Antibody Fv variants against a Mycobacteriales polyketide cyclase

The starting design was an antibody Fv that sat across helices, strands and loops of a polyketide cyclase from Mycobacteriales. Every structure and outcome described here was computed, and none was measured.

Starting design: VH: QVQLVQSGAEVKKPGASVKVSCKAFGYSFVMNLIHWVRQAPGQGLEWVGWIFGLSGKTNYAQKFQGRVTMTRDTSISTAYMELSRLRSDDTAVYYCARSHFFDLPSIIWGQGTMVTVSS VL: DIQMTQSPSSVSASVGDRVTIACRASESSYLLVNWYQQRPGKAPQLLIYAESALKSGVPSRFSGSGSGTDFTLTINSLQPEDFATYYCQQDGADQWTFGGGTKLEIK

Target: MTGPARSAREVVELYNLVVWNECNLELAGELLADNVIRHEVGATHTLTNAQAVQRVADVWRLFDSLHLALRVVIAGQDGEHVAIVYDSTMTTGDGQQTNVASIEVFRVVAGRITEVWNCGYQQGVWN

Computed backbone of the complex, before any changes:
Amino acid sequence: MTGPARSAREVVELYNLVVWNECNLELAGELLADNVIRHEVGATHTLTNAQAVQRVADVWRLFDSLHLALRVVIAGQDGEHVAIVYDSTMTTGDGQQTNVASIEVFRVVAGRITEVWNCGYQQGVWN
Amino acid sequence: QVQLVQSGAEVKKPGASVKVSCKAFGYSFVMNLIHWVRQAPGQGLEWVGWIFGLSGKTNYAQKFQGRVTMTRDTSISTAYMELSRLRSDDTAVYYCARSHFFDLPSIIWGQGTMVTVSS
Amino acid sequence: DIQMTQSPSSVSASVGDRVTIACRASESSYLLVNWYQQRPGKAPQLLIYAESALKSGVPSRFSGSGSGTDFTLTINSLQPEDFATYYCQQDGADQWTFGGGTKLEIK
């Protein structure tokens, strides 16, 4: 009897709602593959696990609080791809606030995020 | 069009201060880090620090701690770097460059500002 | 702080040559390594980010590779417009560090 494997949807939900919202870097290390390919319009680049974890830490150094809300989550029939529609509210120590809204697609293999597609980040929230 | 435009050349005497400006066009200033990098004549690039457009939070290279002050004015999308107690070895071109706190491929440089420190 | 050691400090090459420039980081953790081209009197321009990703509009004869502490920039089939100074840069650990630069001169 093996322990339950995390589904692609569960991995993506934990990454967004726990890693990002709680700055849980240990969990980030578990959920991110050894190398994570980030696909952006016009370019791709590969982050190591440590670099991908550090990206979360670097954002949290700028803000006192961060709250990411998942508006839509769509799990693909292949069991590997998960699309999200989200926005995030970030607040600095002096009370200044900003929002980021985006749509991302994640690929999950063997319980770890291996790829992310993003078409950019807009300032604001979804209506 | 994304662009950073810097203030003009400065000539200063030792012991004075200089304040260089960097005005951003074509993007949301508040969602960016503005880095400052200098280059002495015939020398390489040296990072001075950054300022976050939204909060004004700063991070300075240890070498400049205590002599550099970075500020910004969000209403005009402008970052400033002030370097005090100038020495002749502070003579350099000072560049601003921006990065987005999520988006790694968006590093854009200003044209540079020559600061000359001579007695 | 992380130091970036870049070599060689200068290189002379002919049009059509392949040139390789090396950059070594003093530590391996949390590194994203970028490469810049700087022409005389101009601001640096990003060529490659995150070790190997080519900036939009940069010719395919430029390539980057590496991981850990060892990184390279390669120019295949050198062109007259490629003579410039090249810098590596680490973009991580909350600050930037530049290599000492490599001046590429055309024979």

Binder residues carry H: or L: for the heavy or light chain, and unprefixed residues belong to the target. Numbering is sequential along each chain.

CDR-H2 and CDR-H3 covered a hydrophobic patch, with H:Phe52 against Leu62 and Phe63, and H:Phe101 against that pair as well as Val59 and Met90. The light chain met a more polar surface that included His45, Gln51, Gln54 and Arg61. This design served as the first lead.

1. The first mutant had tryptophan in place of H:Lys57, a CDR-H2 residue that hydrogen-bonded to the backbone of Arg61. The mutation was predicted to leave the hold on the target looser than the current lead's. Tryptophan lay against Leu62, while H:Leu33 and H:Trp50 lost touch with that residue. New contacts formed elsewhere, but apparently did not make up for these losses and the missing hydrogen bond.

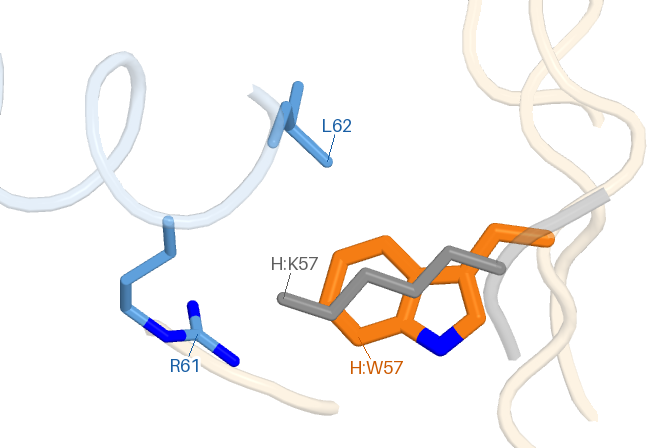
Tryptophan in place of H:Lys57 beside Arg61 and Leu62, with the old side chain gray, the new one orange and target residues blue. Only one of the repeated predictions is pictured each time, with dashes for its possible hydrogen bonds; the text follows the consensus of the predictions, so the two can differ.

2. This mutant had threonine in place of H:Phe52, whose ring rested on Leu62 and Phe63. Next to the current lead, it was predicted to bind far worse. The model could not place it reliably, so its contacts were unknown. A small polar side chain probably could not cover the hydrophobic pair as the ring had.

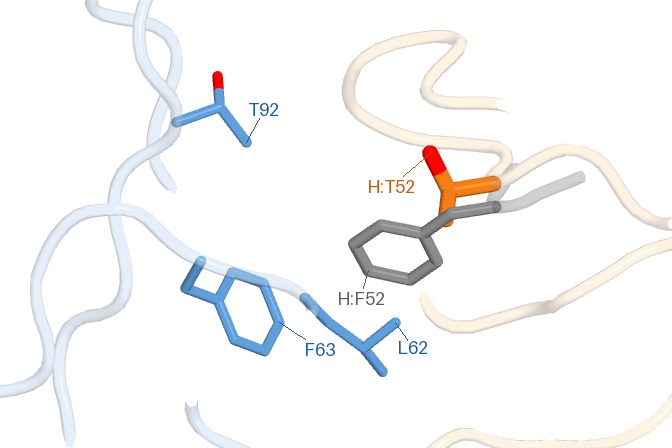
Threonine in place of H:Phe52, with Leu62, Phe63 and Thr92.

3. Glutamate went in place of H:Asp103 in CDR-H3, which sat near the like charge of Glu40. Computed binding was on par with that of the current lead, which was retained. The longer side chain reached Tyr121 but kept its negative charge, which may explain why little changed.

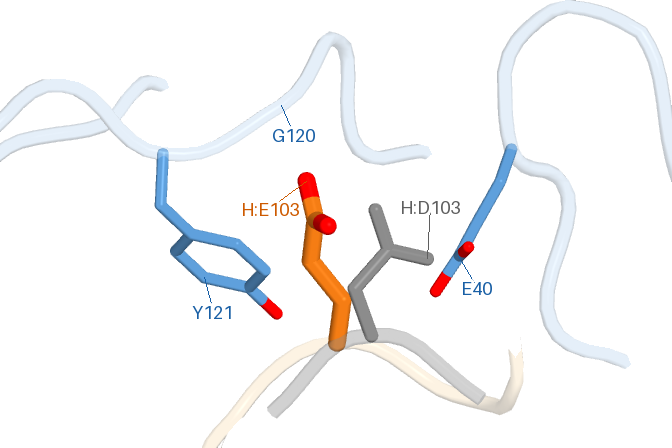
Glutamate in place of H:Asp103, with Glu40, Gly120 and Tyr121.

4. Asparagine went in place of L:Tyr30, a CDR-L1 residue lying against Ala50 and Gln54 on a target helix. Given this mutation, the binder was expected to bind far better, and the mutant became the current lead. Asparagine touched the same residues, so the contacts did not explain the gain. A compact amide may simply have suited this partly polar surface better than a bulky ring.

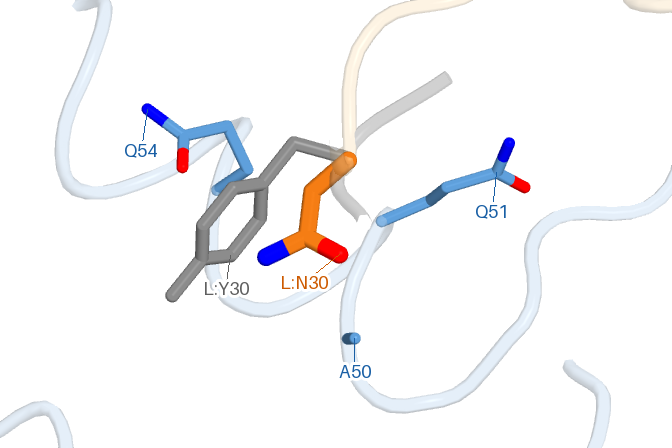
Asparagine in place of L:Tyr30, with Ala50, Gln51 and Gln54.

5. This mutant combined leucine in place of H:Phe102 in CDR-H3 with alanine in place of L:Leu31 in CDR-L1. The phenylalanine had contacted Trp20, Val59, Val100 and Tyr121, and its backbone had hydrogen-bonded to Arg55; L:Leu31 had only grazed Gln51 and Gln54. The mutant was predicted to bind more avidly than the current lead, and both mutations were carried forward. H:Leu102 kept Val100, Tyr121 and the backbone bond, while L:Ala31 just brushed Gln51. The smaller side chains may have fitted more easily, though this mutant alone could not separate their effects.

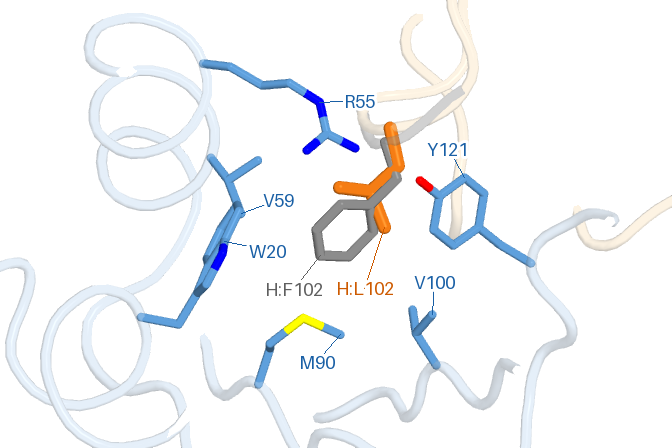
Leucine in place of H:Phe102, with Trp20, Arg55, Val59, Met90, Val100 and Tyr121.

6. Aspartate went in place of both H:Leu54 and L:Tyr49. The CDR-H2 leucine had lain across Thr92, Gln96, Gln97 and Thr98, while the framework tyrosine had touched Ala43 and His45 and hydrogen-bonded to Glu40. The pair left the modelled hold looser than the current lead's. H:Asp54 formed hydrogen bonds to Thr98 and, through its backbone, Gln96. L:Asp49 bonded to His45, which lost contact with L:Ala50 and L:Ala53. The new bonds probably did not repay the lost packing and the cost of drawing water away from the carboxylates.

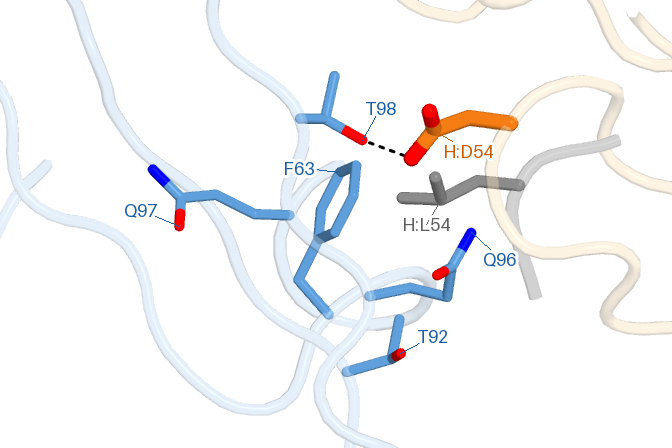
Aspartate in place of H:Leu54, with Phe63, Thr92, Gln96, Gln97 and Thr98.

7. This mutant had glutamate in place of H:Asp103, which by now touched Tyr121, and leucine in place of L:Ala93, a CDR-L3 residue against Asp58. Next to the current lead, it was computed to bind better, and it took over with both mutations. Glutamate stayed on Tyr121, while leucine reached beyond Asp58 to Arg61 and Leu62. L:Glu51 also gained a hydrogen bond to Gln51. Since the glutamate alone had made little difference in mutant 3, leucine's wider coverage of the helix was the likelier cause.

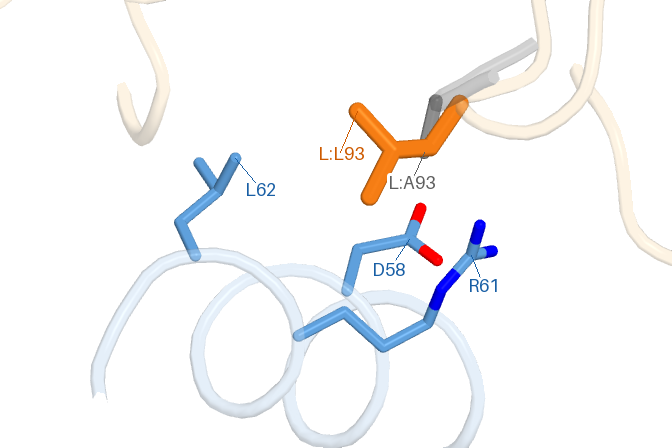
Leucine in place of L:Ala93, with Asp58, Arg61 and Leu62.

8. Phenylalanine went in place of L:Leu93, which spanned Asp58, Arg61 and Leu62. Predicted binding was level with that of the current lead, so leucine stayed. The ring met the same residues, suggesting that leucine already covered the useful surface.

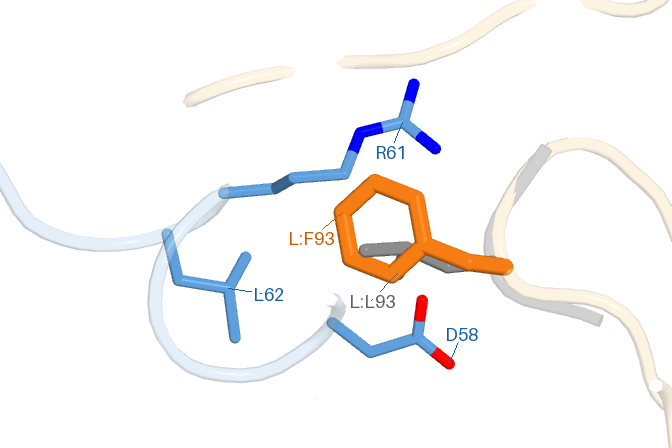
Phenylalanine in place of L:Leu93, with Asp58, Arg61 and Leu62.

9. Leucine returned in place of L:Ala31, whose backbone hydrogen-bonded to Gln51 in the current lead. With this mutation, the binder was expected to bind much as before, and alanine was kept. The bond persisted, as suits a contact made by the main chain. This indifference pointed to H:Leu102 as the likelier source of the gain in mutant 5.

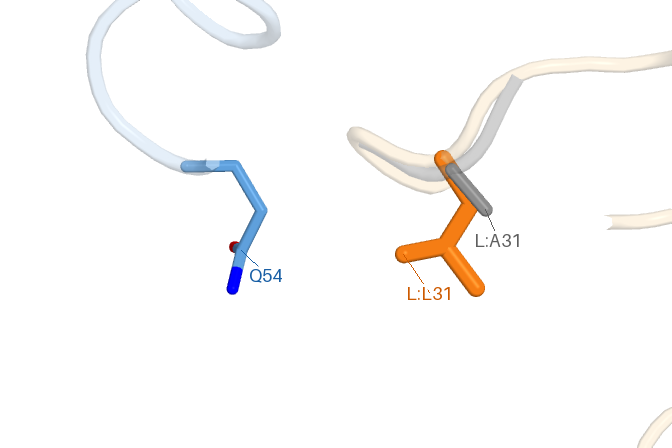
Leucine in place of L:Ala31, with Gln54.

10. This mutant had leucine in place of H:Ser28 in CDR-H1 and serine in place of L:Asp94 in CDR-L3. The old residues had made a hydrogen bond to Gln123 and a salt bridge with Arg61, respectively. It was predicted to bind about as well as the current lead, and neither mutation was kept. H:Leu28 leaned on Gln123, and L:Ser94 hydrogen-bonded to Arg61. Each partner thus remained engaged, which may explain the tie, although opposing effects could also have cancelled.

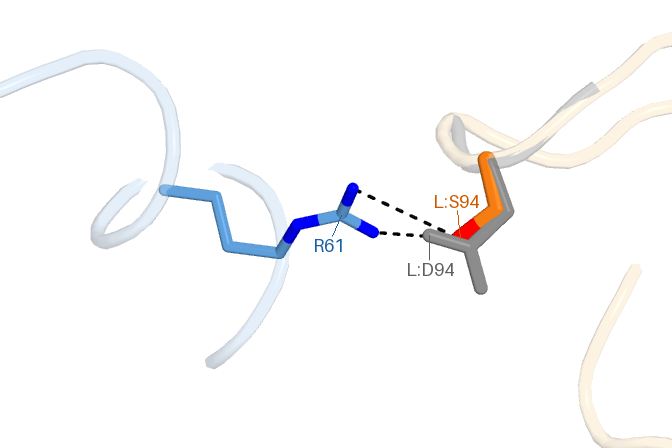
Serine in place of L:Asp94, with Arg61.

11. Tryptophan in place of H:Phe52 came with aspartate in place of L:Leu32. The phenylalanine had covered Leu62 and Phe63, and the CDR-L1 leucine had rested on Gln51. Together the mutations left the predicted hold far looser than the current lead's. Tryptophan kept the old partners and added Thr92, but H:Trp50 lost Leu62, and the aspartate scarcely reached Gln51. Crowding by the larger ring, a poorly paired charge, or both could have been responsible.

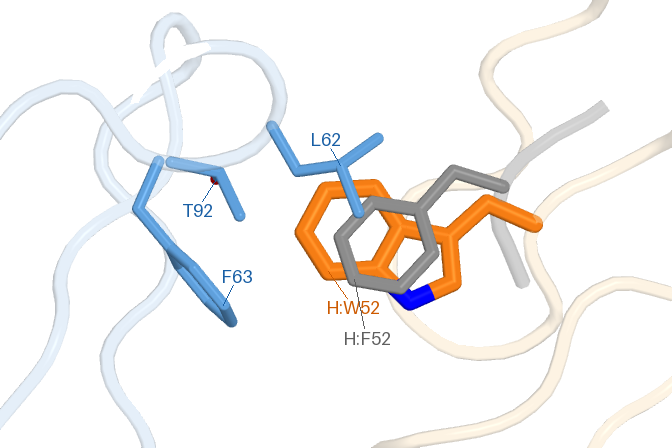
Tryptophan in place of H:Phe52, with Leu62, Phe63 and Thr92.

12. This mutant had histidine in place of H:Ser55, which touched Thr92 from CDR-H2, and asparagine in place of L:Tyr49, which lay against His45. Compared with the current lead, it was modelled to bind worse. Both new residues kept those contacts and added hydrogen bonds, histidine to the backbone of Leu62 and asparagine to His45. However, H:Leu54 lost Thr92 and Gln96. Histidine may have displaced its neighbour, or the tyrosine ring, also absent in mutant 6, may have mattered.

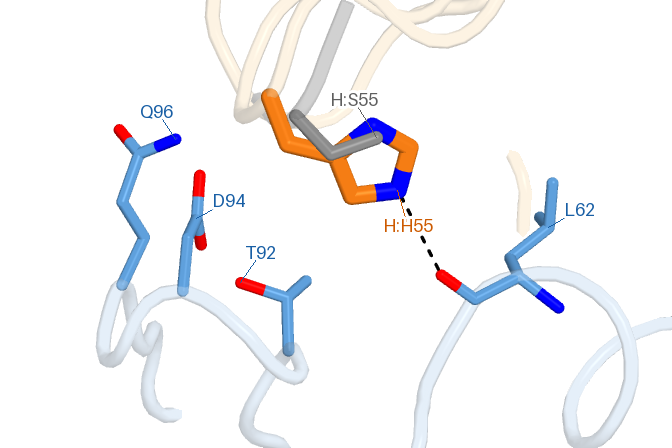
Histidine in place of H:Ser55, with the target's Leu62, Thr92, Asp94 and Gln96.

13. Phenylalanine went in place of H:Leu54, which covered the strand residues Thr92, Gln96, Gln97 and Thr98. Computed binding was on par with that of the current lead, and leucine remained. The ring held those contacts and also reached Phe63. Taken with mutant 6, this suggested that nonpolar coverage mattered more here than exact shape.

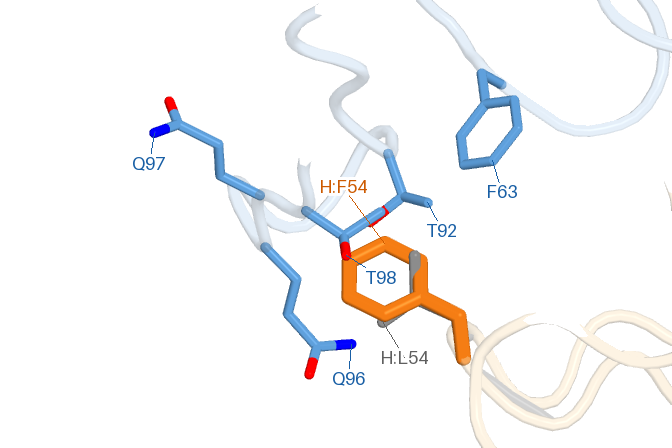
Phenylalanine in place of H:Leu54, with Phe63, Thr92, Gln96, Gln97 and Thr98.

14. Proline in place of H:Leu102 was paired with threonine in place of L:Leu93. The first leucine had contacted Val59, Val100 and Tyr121, and the second Asp58, Arg61 and Leu62. Given both mutations, the binder was expected to bind far worse than the current lead. Proline touched only Arg55 and Val59, threonine kept only Asp58, adding a hydrogen bond to it, and H:Phe101 lost Phe63. Reduced hydrophobic contact at either site could have contributed, as could proline's constraint on the loop backbone.

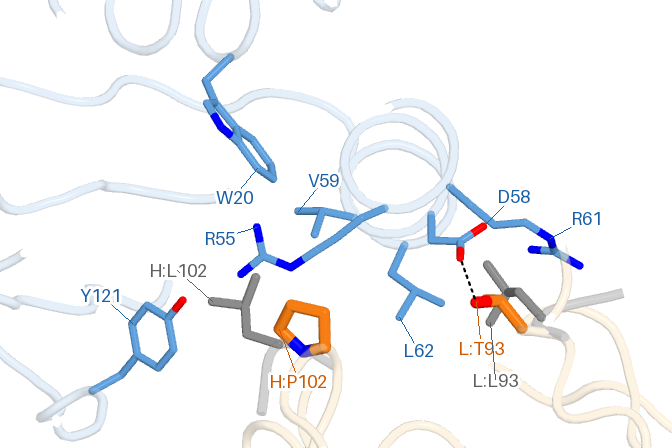
Proline in place of H:Leu102 and threonine in place of L:Leu93, with Trp20, Arg55, Asp58, Val59, Arg61, Leu62 and Tyr121.

15. Arginine went in place of H:Lys57, which still hydrogen-bonded to the backbone of Arg61. The mutant was predicted to bind about as well as the current lead, so lysine stayed. Arginine preserved the bond and added a salt bridge with Asp64. Competition from water may have left that bridge worth little.

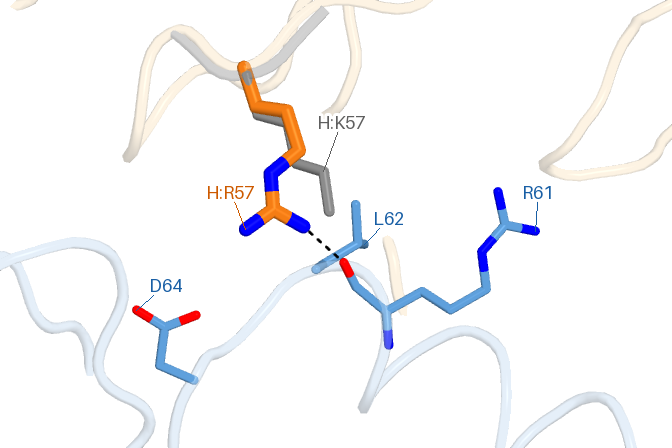
Arginine in place of H:Lys57, with Arg61, Leu62 and Asp64.

The best design overall was mutant 7, which differed from the start by H:Leu102, H:Glu103, L:Asn30, L:Ala31 and L:Leu93. It was predicted to bind far better than the starting design, and its interface was modelled with confidence.

Final design: VH: QVQLVQSGAEVKKPGASVKVSCKAFGYSFVMNLIHWVRQAPGQGLEWVGWIFGLSGKTNYAQKFQGRVTMTRDTSISTAYMELSRLRSDDTAVYYCARSHFLELPSIIWGQGTMVTVSS VL: DIQMTQSPSSVSASVGDRVTIACRASESSNALVNWYQQRPGKAPQLLIYAESALKSGVPSRFSGSGSGTDFTLTINSLQPEDFATYYCQQDGLDQWTFGGGTKLEIK

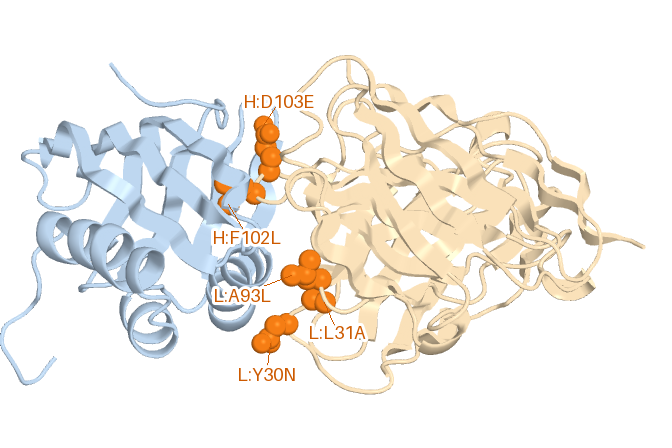
The whole final complex, with the target pale blue, the binder pale orange and the side chains that differ from the start as orange spheres.

The predictions favored a binder that covered Val59, Leu62 and Phe63 with closely fitting hydrophobic side chains. H:Phe101, which was never varied, sat on this patch alongside H:Trp50 and H:Phe52, and both mutants that replaced H:Phe52 fared far worse. Around them, the models favored leucine at H:102 against Val100 and Tyr121, and accepted leucine or phenylalanine at H:54 and L:93. On the more polar surface, the clearest preference was for compact asparagine over tyrosine at L:30. Lysine or arginine at H:57 supplied a bond to the Arg61 backbone, and tyrosine at L:49 appeared worth keeping against His45. Positions H:28, H:103, L:31 and L:94 tolerated the alternatives tried.

The predictions argued against threonine at H:52 and tryptophan at H:57. Less certainly, because the mutations came in pairs, they also disfavored proline at H:102, extra bulk at H:52 or H:55, and short polar or acidic residues at H:54, L:32, L:49 and L:93, even where these added hydrogen bonds.